A helical surface crowded with charged and polar side chains is an awkward thing to bind. Water already satisfies those groups, so a binder must replace the hydrogen bonds it displaces, suit the local charges and find nonpolar surface to bury. That was the problem posed here by the bacterial CRISPR type III-B/RAMP module-associated protein Cmr5, and the binder was a nanobody of 124 residues.

Target sequence: MIAGLEQGRARYAYDCARQGKELQASKEYKSYAKKIPTLIKTNGLGATVAFIAAKKKDDPNKKEYAYKLIYDQLTQWLVARGLVARGKELVDAIISLDSFSYRMVTVEVLALFKWVSRFAEGLIEGVADD

Starting nanobody: QVQLQESGGGLVQAGDSLRLSCAASGRTSSIQTTGWFRQAPGKEREFVAGILKNSDITHYADFVKGRFTISRDNVKNTVYLQMNSLKPEDTAVYYCAAGRSYVIDDSDDYYAYWGQGTQVTVSS

Computed backbone of the complex, before any changes:
């Protein structure tokens, strides 16, 4: 039995992957979610979140709705962990962090998306058309 | 295209409990978040509690202080607000609201669908 924070993170990540599976853009969600850790390691958390914010679309019929889901999933988790303030735009919250908090949030997002990537790979069939 | 119907309000004495229900009908598949708001006479509507459809994450306003519990039954498309240790200050119309966002927000701007409200009156 997994207890505490790691169990909570894994449970939330599983719910995230299930939300992604339900999308019309489910294959894009899988592809994008799997790339998030690499994007963060290569470009940093702030640039990755800004990229997602620029790409996301609110129309569930668009492929970029998968970025909206990822953006919301990041926001909700970080708010639940008390790492960013509720109601503040995620990009604005991230760029306002001091160096220590920025590193803590980066580690937390990487830990979350390690699970999301694994669950999305297991739950969602196929590859994105783009 | 989503209809929300609250029930369970009423007149109670301080210290009593009530359970509010919010039943959703119509195109409920679009609902990802549900929140409870309340509005006392002469005051602005304020957030009480929120829950995600497909996650265990909940959020409560500070004034709740553990007295209220939000829960859901996804089979019945119903969200509940269990209100314990009620105070006269809890007297308000309670509204159920639903949104398409996967983030629980305490601003009413993020909720697309609203119920008609149910009156809760707590006498001293």
């Amino acid at each position: 039995m997994i207890a505490g924070l790691e169990q909570g993170r894994a449970r939330y990540a599983y719910d995230c992957a299930r939300q992604g599976k339900e999308l019309q853009a489910s294959k894009e969600y899988k592809s994008y979610a799997k790339k998030i850790p690499t994007l963060i390691k290569t470009n940093g958390l702030g640039a990755t979140v800004a990229f997602i914010a620029a790409k996301k679309k609110d129309d569930p019929n668009k492929k970029e709705y998968a970025y909206k889901l990822i953006y919301d999933q990041l926001t909700q988790w970080l708010v639940a962990r008390g790492l960013v303030a509720r109601g503040k735009e995620l990009v604005d919250a991230i760029i306002s962090l001091d160096s220590f908090s920025y590193r803590m949030v980066t580690v937390e997002v990487l830990a979350l998306f390690k699970w999301v990537s694994r669950f999305a790979e297991g739950l969602i069939e196929g590859v994105a058309d783009d | 295209q989503v209809q929300l119907q609250e029930s369970g309000g009423g007149l109670v004495q301080a210290g009593d409990s009530l359970r509010l229900s919010c039943a959703a009908s119509g195109r409920t598949s679009s609902i990802q978040t549900t929140g409870w708001f309340r509005q006392a006479p002469g005051k602005e509507r304020e957030f009480v509690a929120g829950i995600l459809k497909n996650s265990d994450i909940t959020h409560y306003a500070d004034f709740v202080k553990g007295r209220f519990t939000i829960s859901r039954d996804n089979v019945k498309n119903t969200v509940y607000l269990q209100m314990n240790s009620l105070k006269p200050e809890d007297t308000a119309v309670y509204y159920c609201a639903a949104g398409r966002s996967y983030v629980i927000d305490d601003s009413d701007d993020y909720y697309a669908y609203w119920g008609q409200g149910t009156q809760v009156t707590v006498s001293s």

All structures and outcomes came from comparing computed predictions, and none was measured. Numbering runs sequentially along each chain rather than by an antibody scheme, and residues belong to the binder unless assigned to the target. The starting nanobody, which met the target through its CDR2 and CDR3 loops, was the first running best.

## Mutant 1: V103->I

In the V103->I mutant, predicted binding was weaker than in the running best. V103, in CDR3, rested against target D72 and T75, and isoleucine kept those neighbours, but the adjacent Y102 lost its backbone hydrogen bond to target D72. The extra carbon may have nudged the loop out of position. Valine stayed.

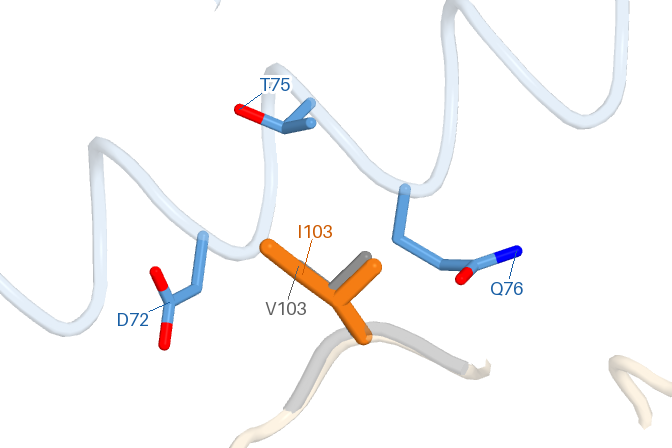
V103->I is shown with target D72, T75 and Q76, with the old side chain gray, the new one orange and target residues blue. Dashes in these pictures mark polar contacts in a single prediction; the text counts only contacts that most of the models share.

## Mutant 2: S55->E

After S55->E, predicted binding fell sharply. The small CDR2 serine had sat against target D15, whereas the mutant could not be placed reliably on the target. Glutamate would bring both bulk and negative charge up to that aspartate, a plausible cause of the loss. The substitution was dropped.

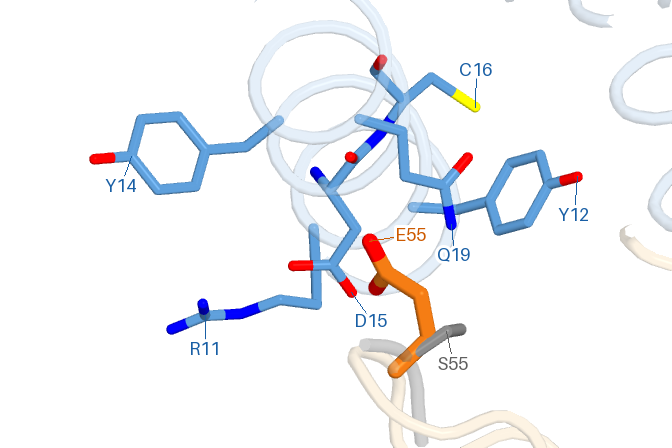
S55->E is laid onto the earlier pose, near target R11, Y12, D15 and Q19.

## Mutant 3: I57->P, R100->K, D106->L

Making I57->P, R100->K and D106->L together was predicted to compromise binding severely. I57 in CDR2 had leaned on target Y12 and Q76, while in CDR3, R100 only grazed target Y65 and D106 only grazed target R86. No dependable binding geometry remained. Proline restricts the backbone and could have distorted CDR2, though its effect was not isolated. The set was discarded.

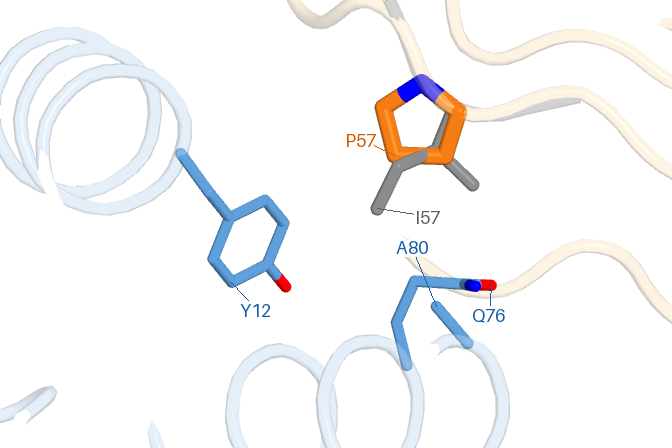
I57->P is overlaid on the earlier pose beside target Y12, Q76 and A80.

## Mutant 4: R100->K

On its own, R100->K had an essentially neutral influence on modelled binding. Lysine kept the positive charge and, like arginine, just brushed target Y65. A hydrogen bond appeared between S55 and target D15 without a clear benefit, and arginine stayed. The previous loss therefore probably involved the other substitutions.

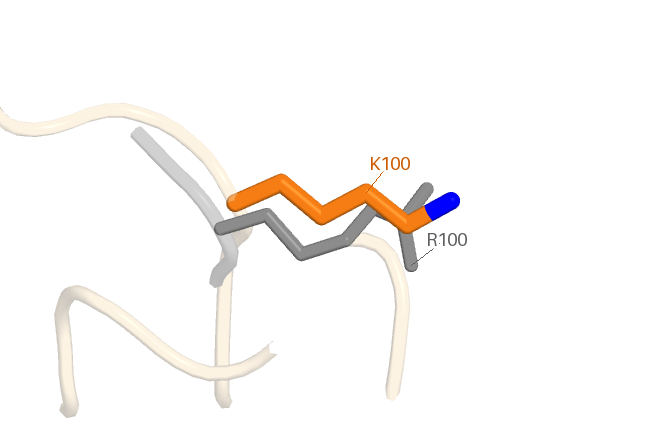
R100->K is shown with no target residue near enough to draw.

## Mutant 5: N54->L

The N54->L mutant was predicted to engage the target more strongly than the running best did. Asparagine at this CDR2 position made only glancing contact with target D15, Q19 and E22, whereas leucine settled against target Q19 and E22. Long polar side chains have nonpolar stems, and leucine probably took advantage of them. This mutant became the running best.

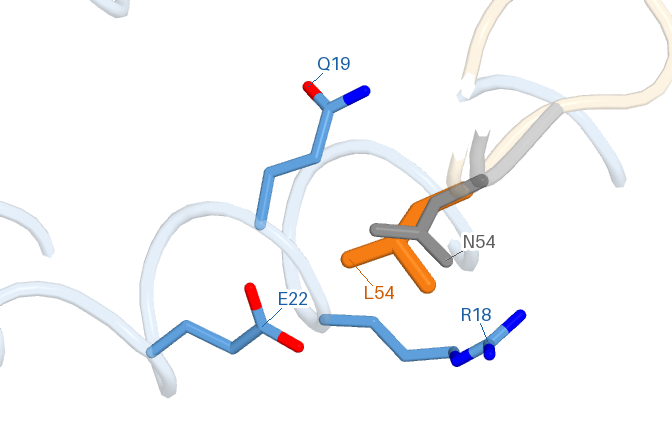
N54->L is shown beside target R18, Q19 and E22.

## Mutant 6: R100->K

With L54 now in place, I'd call R100->K neutral for predicted binding. Lysine came within marginal reach of target K68 as well as Y65, but settled against neither. The position appeared too peripheral for this conservative exchange to matter, and the running best was unchanged.

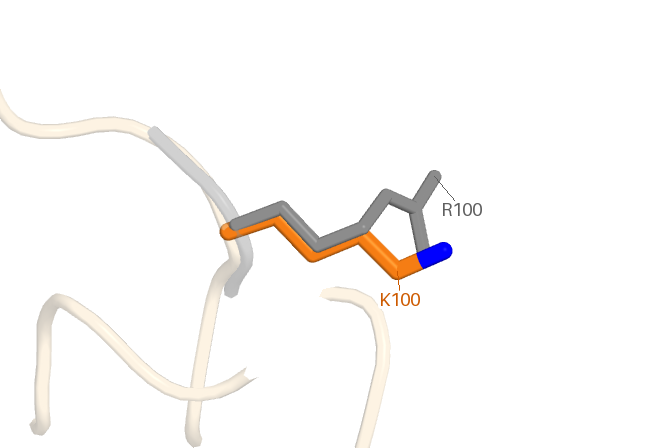
R100->K appears without target residues, as none lies close enough.

## Mutant 7: L52->H, S101->T, Y102->E

In the mutant carrying L52->H, S101->T and Y102->E, computed binding was far weaker than in the running best. L52 had only skimmed target Q76, as S101 had target K68 and D72. Y102, however, lay against target Q19, Y65, L69 and D72, with its backbone hydrogen bond to the last. The mutant had no trustworthy placement and was set aside. Trading a broad ring for an acid near target D72 looked costly, but the other substitutions could also have contributed.

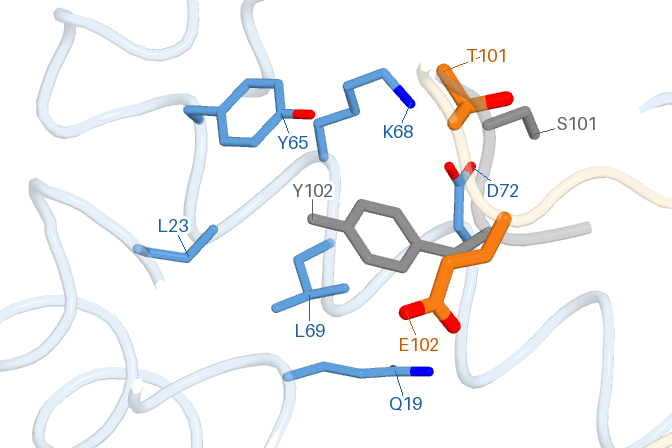
Y102->E and S101->T are laid onto the earlier pose, facing target Q19, Y65, K68, L69 and D72.

## Mutant 8: L52->P

Predicted binding after L52->P was greatly reduced, and the model found no convincing complex. Leucine's faint contact with target Q76 does not explain so large an effect. Proline lacks a backbone amide hydrogen and may have disturbed the structure supporting CDR2. Leucine was retained.

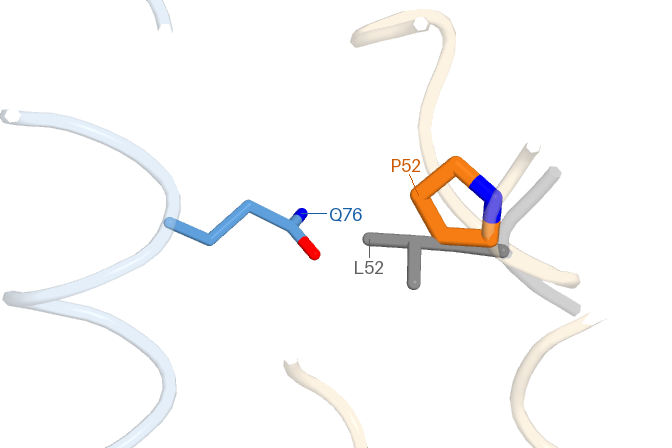
L52->P is shown near target Q76.

## Mutant 9: S55->D

If S55->D were made, binding would be expected to suffer badly. Serine's contact with target D15 gave way to an uncertain placement of the whole nanobody. Aspartate is shorter than glutamate yet also fared poorly, suggesting that shortening the side chain could not rescue an acid facing another acid. Serine stayed.

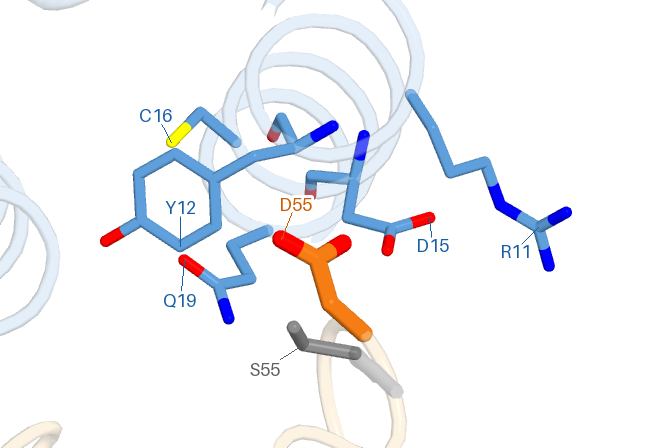
S55->D is overlaid on the earlier pose among target R11, Y12, D15, C16 and Q19.

## Mutant 10: K53->R

K53->R in CDR2 favored binding in the prediction. Both residues formed a salt bridge with target E22, so the contacts alone did not explain the gain. Arginine's flat guanidinium group may have met the carboxylate with better geometry. R53 joined L54 in the running best.

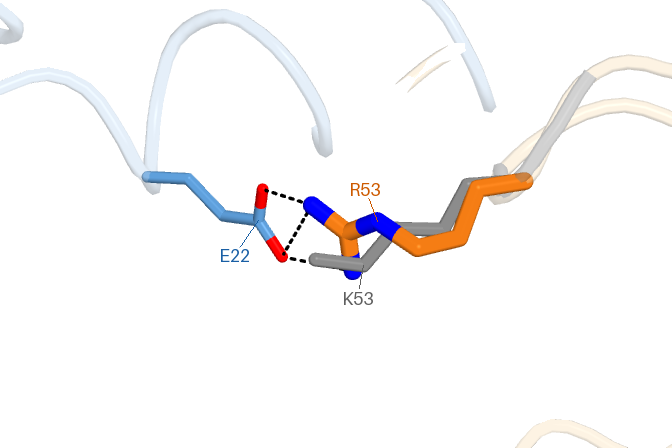
K53->R is shown with target E22.

## Mutant 11: L54->I, I57->F, D105->Y

The mutant combining L54->I, I57->F and D105->Y engaged the target more strongly in the model than the running best did. I54 kept the contacts that leucine by then made with target R18, Q19 and E22, and added a backbone hydrogen bond to target Q19. F57 retained target Y12 and Q76 while reaching target W77 and A80. In CDR3, Y105 lay against target G87, which aspartate had scarcely reached.

Elsewhere, D56 gained a salt bridge with target R11, and D106 closed against target R86. Broader packing plausibly helped, but this comparison could not apportion the credit. All three substitutions were carried forward.

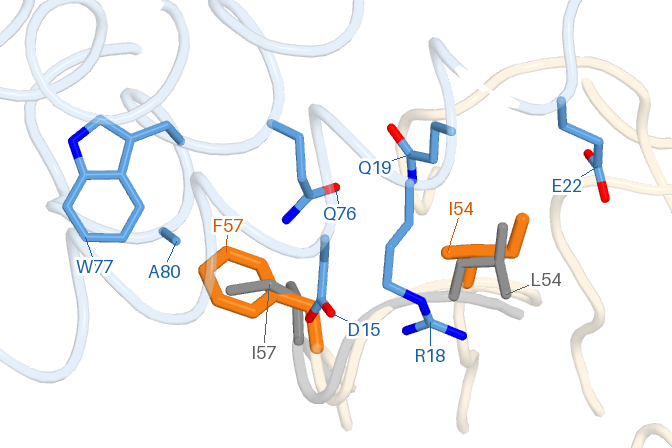
L54->I and I57->F are shown with target D15, R18, Q19, E22, Q76, W77 and A80.

## Mutant 12: I54->T, S55->Y, Y102->W

I'd call I54->T, S55->Y and Y102->W together a heavy loss for predicted binding. T54 kept only a slight touch on target Q19, giving up isoleucine's packing and backbone hydrogen bond. Y55 still met target D15, but without serine's hydrogen bond. W102 stayed against target Q19, L69 and D72 while losing target Y65 and the backbone hydrogen bond to target D72.

The salt bridges from R53 to target E22 and from D56 to target R11 also vanished. The larger rings may have propped the interface open, although no single substitution could be blamed. None was kept.

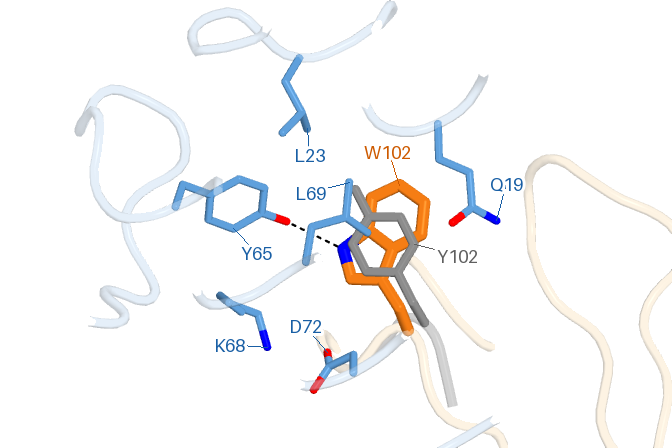
Y102->W is shown among target Q19, L23, Y65, K68, L69 and D72.

## Mutant 13: S101->D

In the S101->D mutant, modelled binding was about as strong as in the running best. The CDR3 serine had hardly contacted target K68 and D72. Aspartate formed a salt bridge with the former but sat close to the negative charge of the latter, so attraction and repulsion may have cancelled. Serine remained.

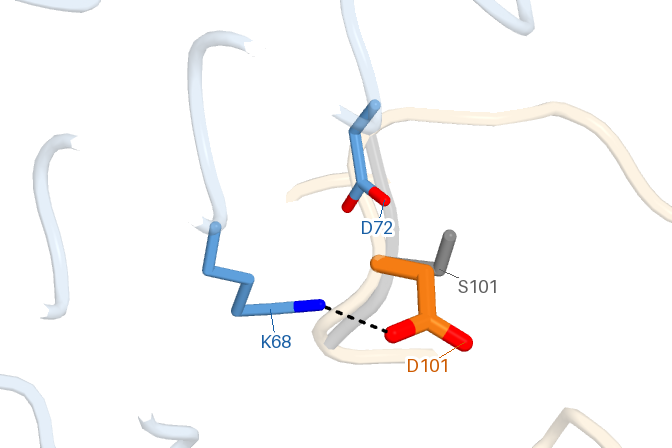
S101->D is shown beside target K68 and D72.

## Mutant 14: F57->L, Y102->L, I104->T

After F57->L, Y102->L and I104->T, computed binding dropped steeply, and no reliable complex emerged. The substitutions removed the ring lying on target Y12, Q76, W77 and A80, and the ring lying on target Q19, Y65, L69 and D72. I104 had made backbone hydrogen bonds to target Q76 and R86, which threonine could preserve only if the loop held its shape. The causes could not be separated, and the running best stood.

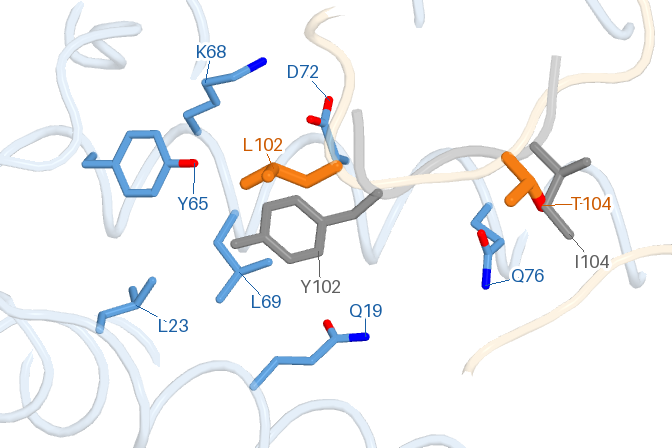
Y102->L and I104->T are shown with target Q19, Y65, L69, D72 and Q76.

## Mutant 15: F57->I

Making the reversion F57->I was predicted to leave binding about the same. Isoleucine kept target Y12 and Q76 but no longer reached target W77 and A80, and Y102 lost its contact with target Y65. Those extra contacts apparently mattered little, suggesting that the gain in mutant 11 owed more to I54, Y105 or both. F57 stayed.

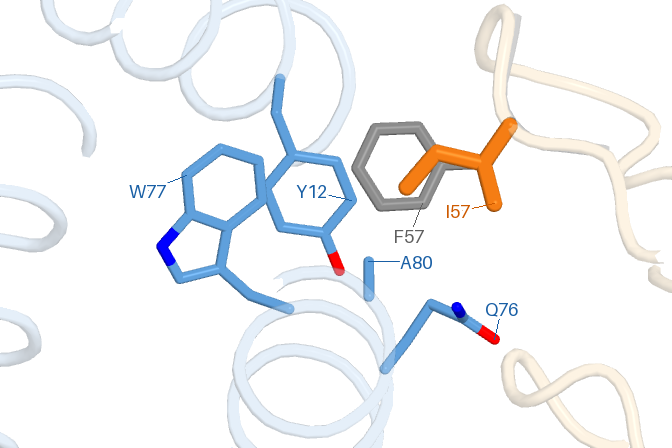
F57->I is shown against target Y12, Q76, W77 and A80.

## The resulting design

The best design overall was mutant 11, which was predicted to bind far better than the start. Its net substitutions were K53->R, N54->I, I57->F and D105->Y, and its interface was modelled with confidence.

Final nanobody: QVQLQESGGGLVQAGDSLRLSCAASGRTSSIQTTGWFRQAPGKEREFVAGILRISDFTHYADFVKGRFTISRDNVKNTVYLQMNSLKPEDTAVYYCAAGRSYVIYDSDDYYAYWGQGTQVTVSS

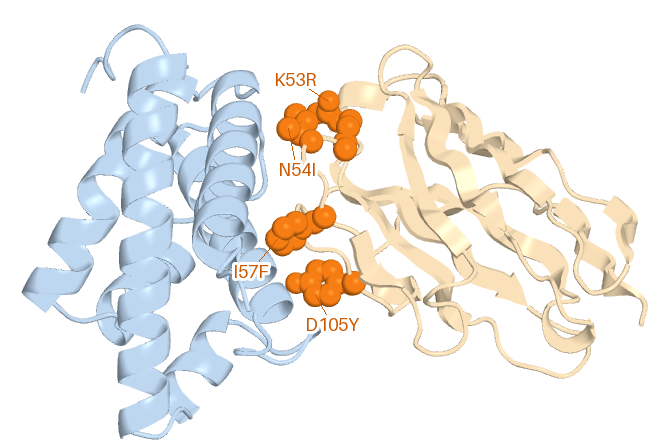
The whole final complex shows the target in pale blue and the binder in pale orange, with side chains that differ from the start as orange spheres.

## What this target wants

In CDR2, the predictions favored arginine at 53 to pair with target E22, a branched nonpolar residue at 54 against target R18, Q19 and E22, and a small, neutral serine at 55 beside target D15. Either isoleucine or phenylalanine served at 57. D56 paired with target R11, and H59 hydrogen-bonded to target R86, though neither was varied.

In CDR3, they favored valine over isoleucine at 103, in a loop that kept backbone hydrogen bonds from Y102 to target D72 and from I104 to target Q76 and R86. The best design had tyrosines at 102 and 105, but these positions, like 104, were only changed in combinations.

The predictions argued against acids at 55 and proline at 52 and, less directly, against proline at 57, bulk at 55 or replacing Y102. They also gave little reward to a new salt bridge that brought a like charge close by.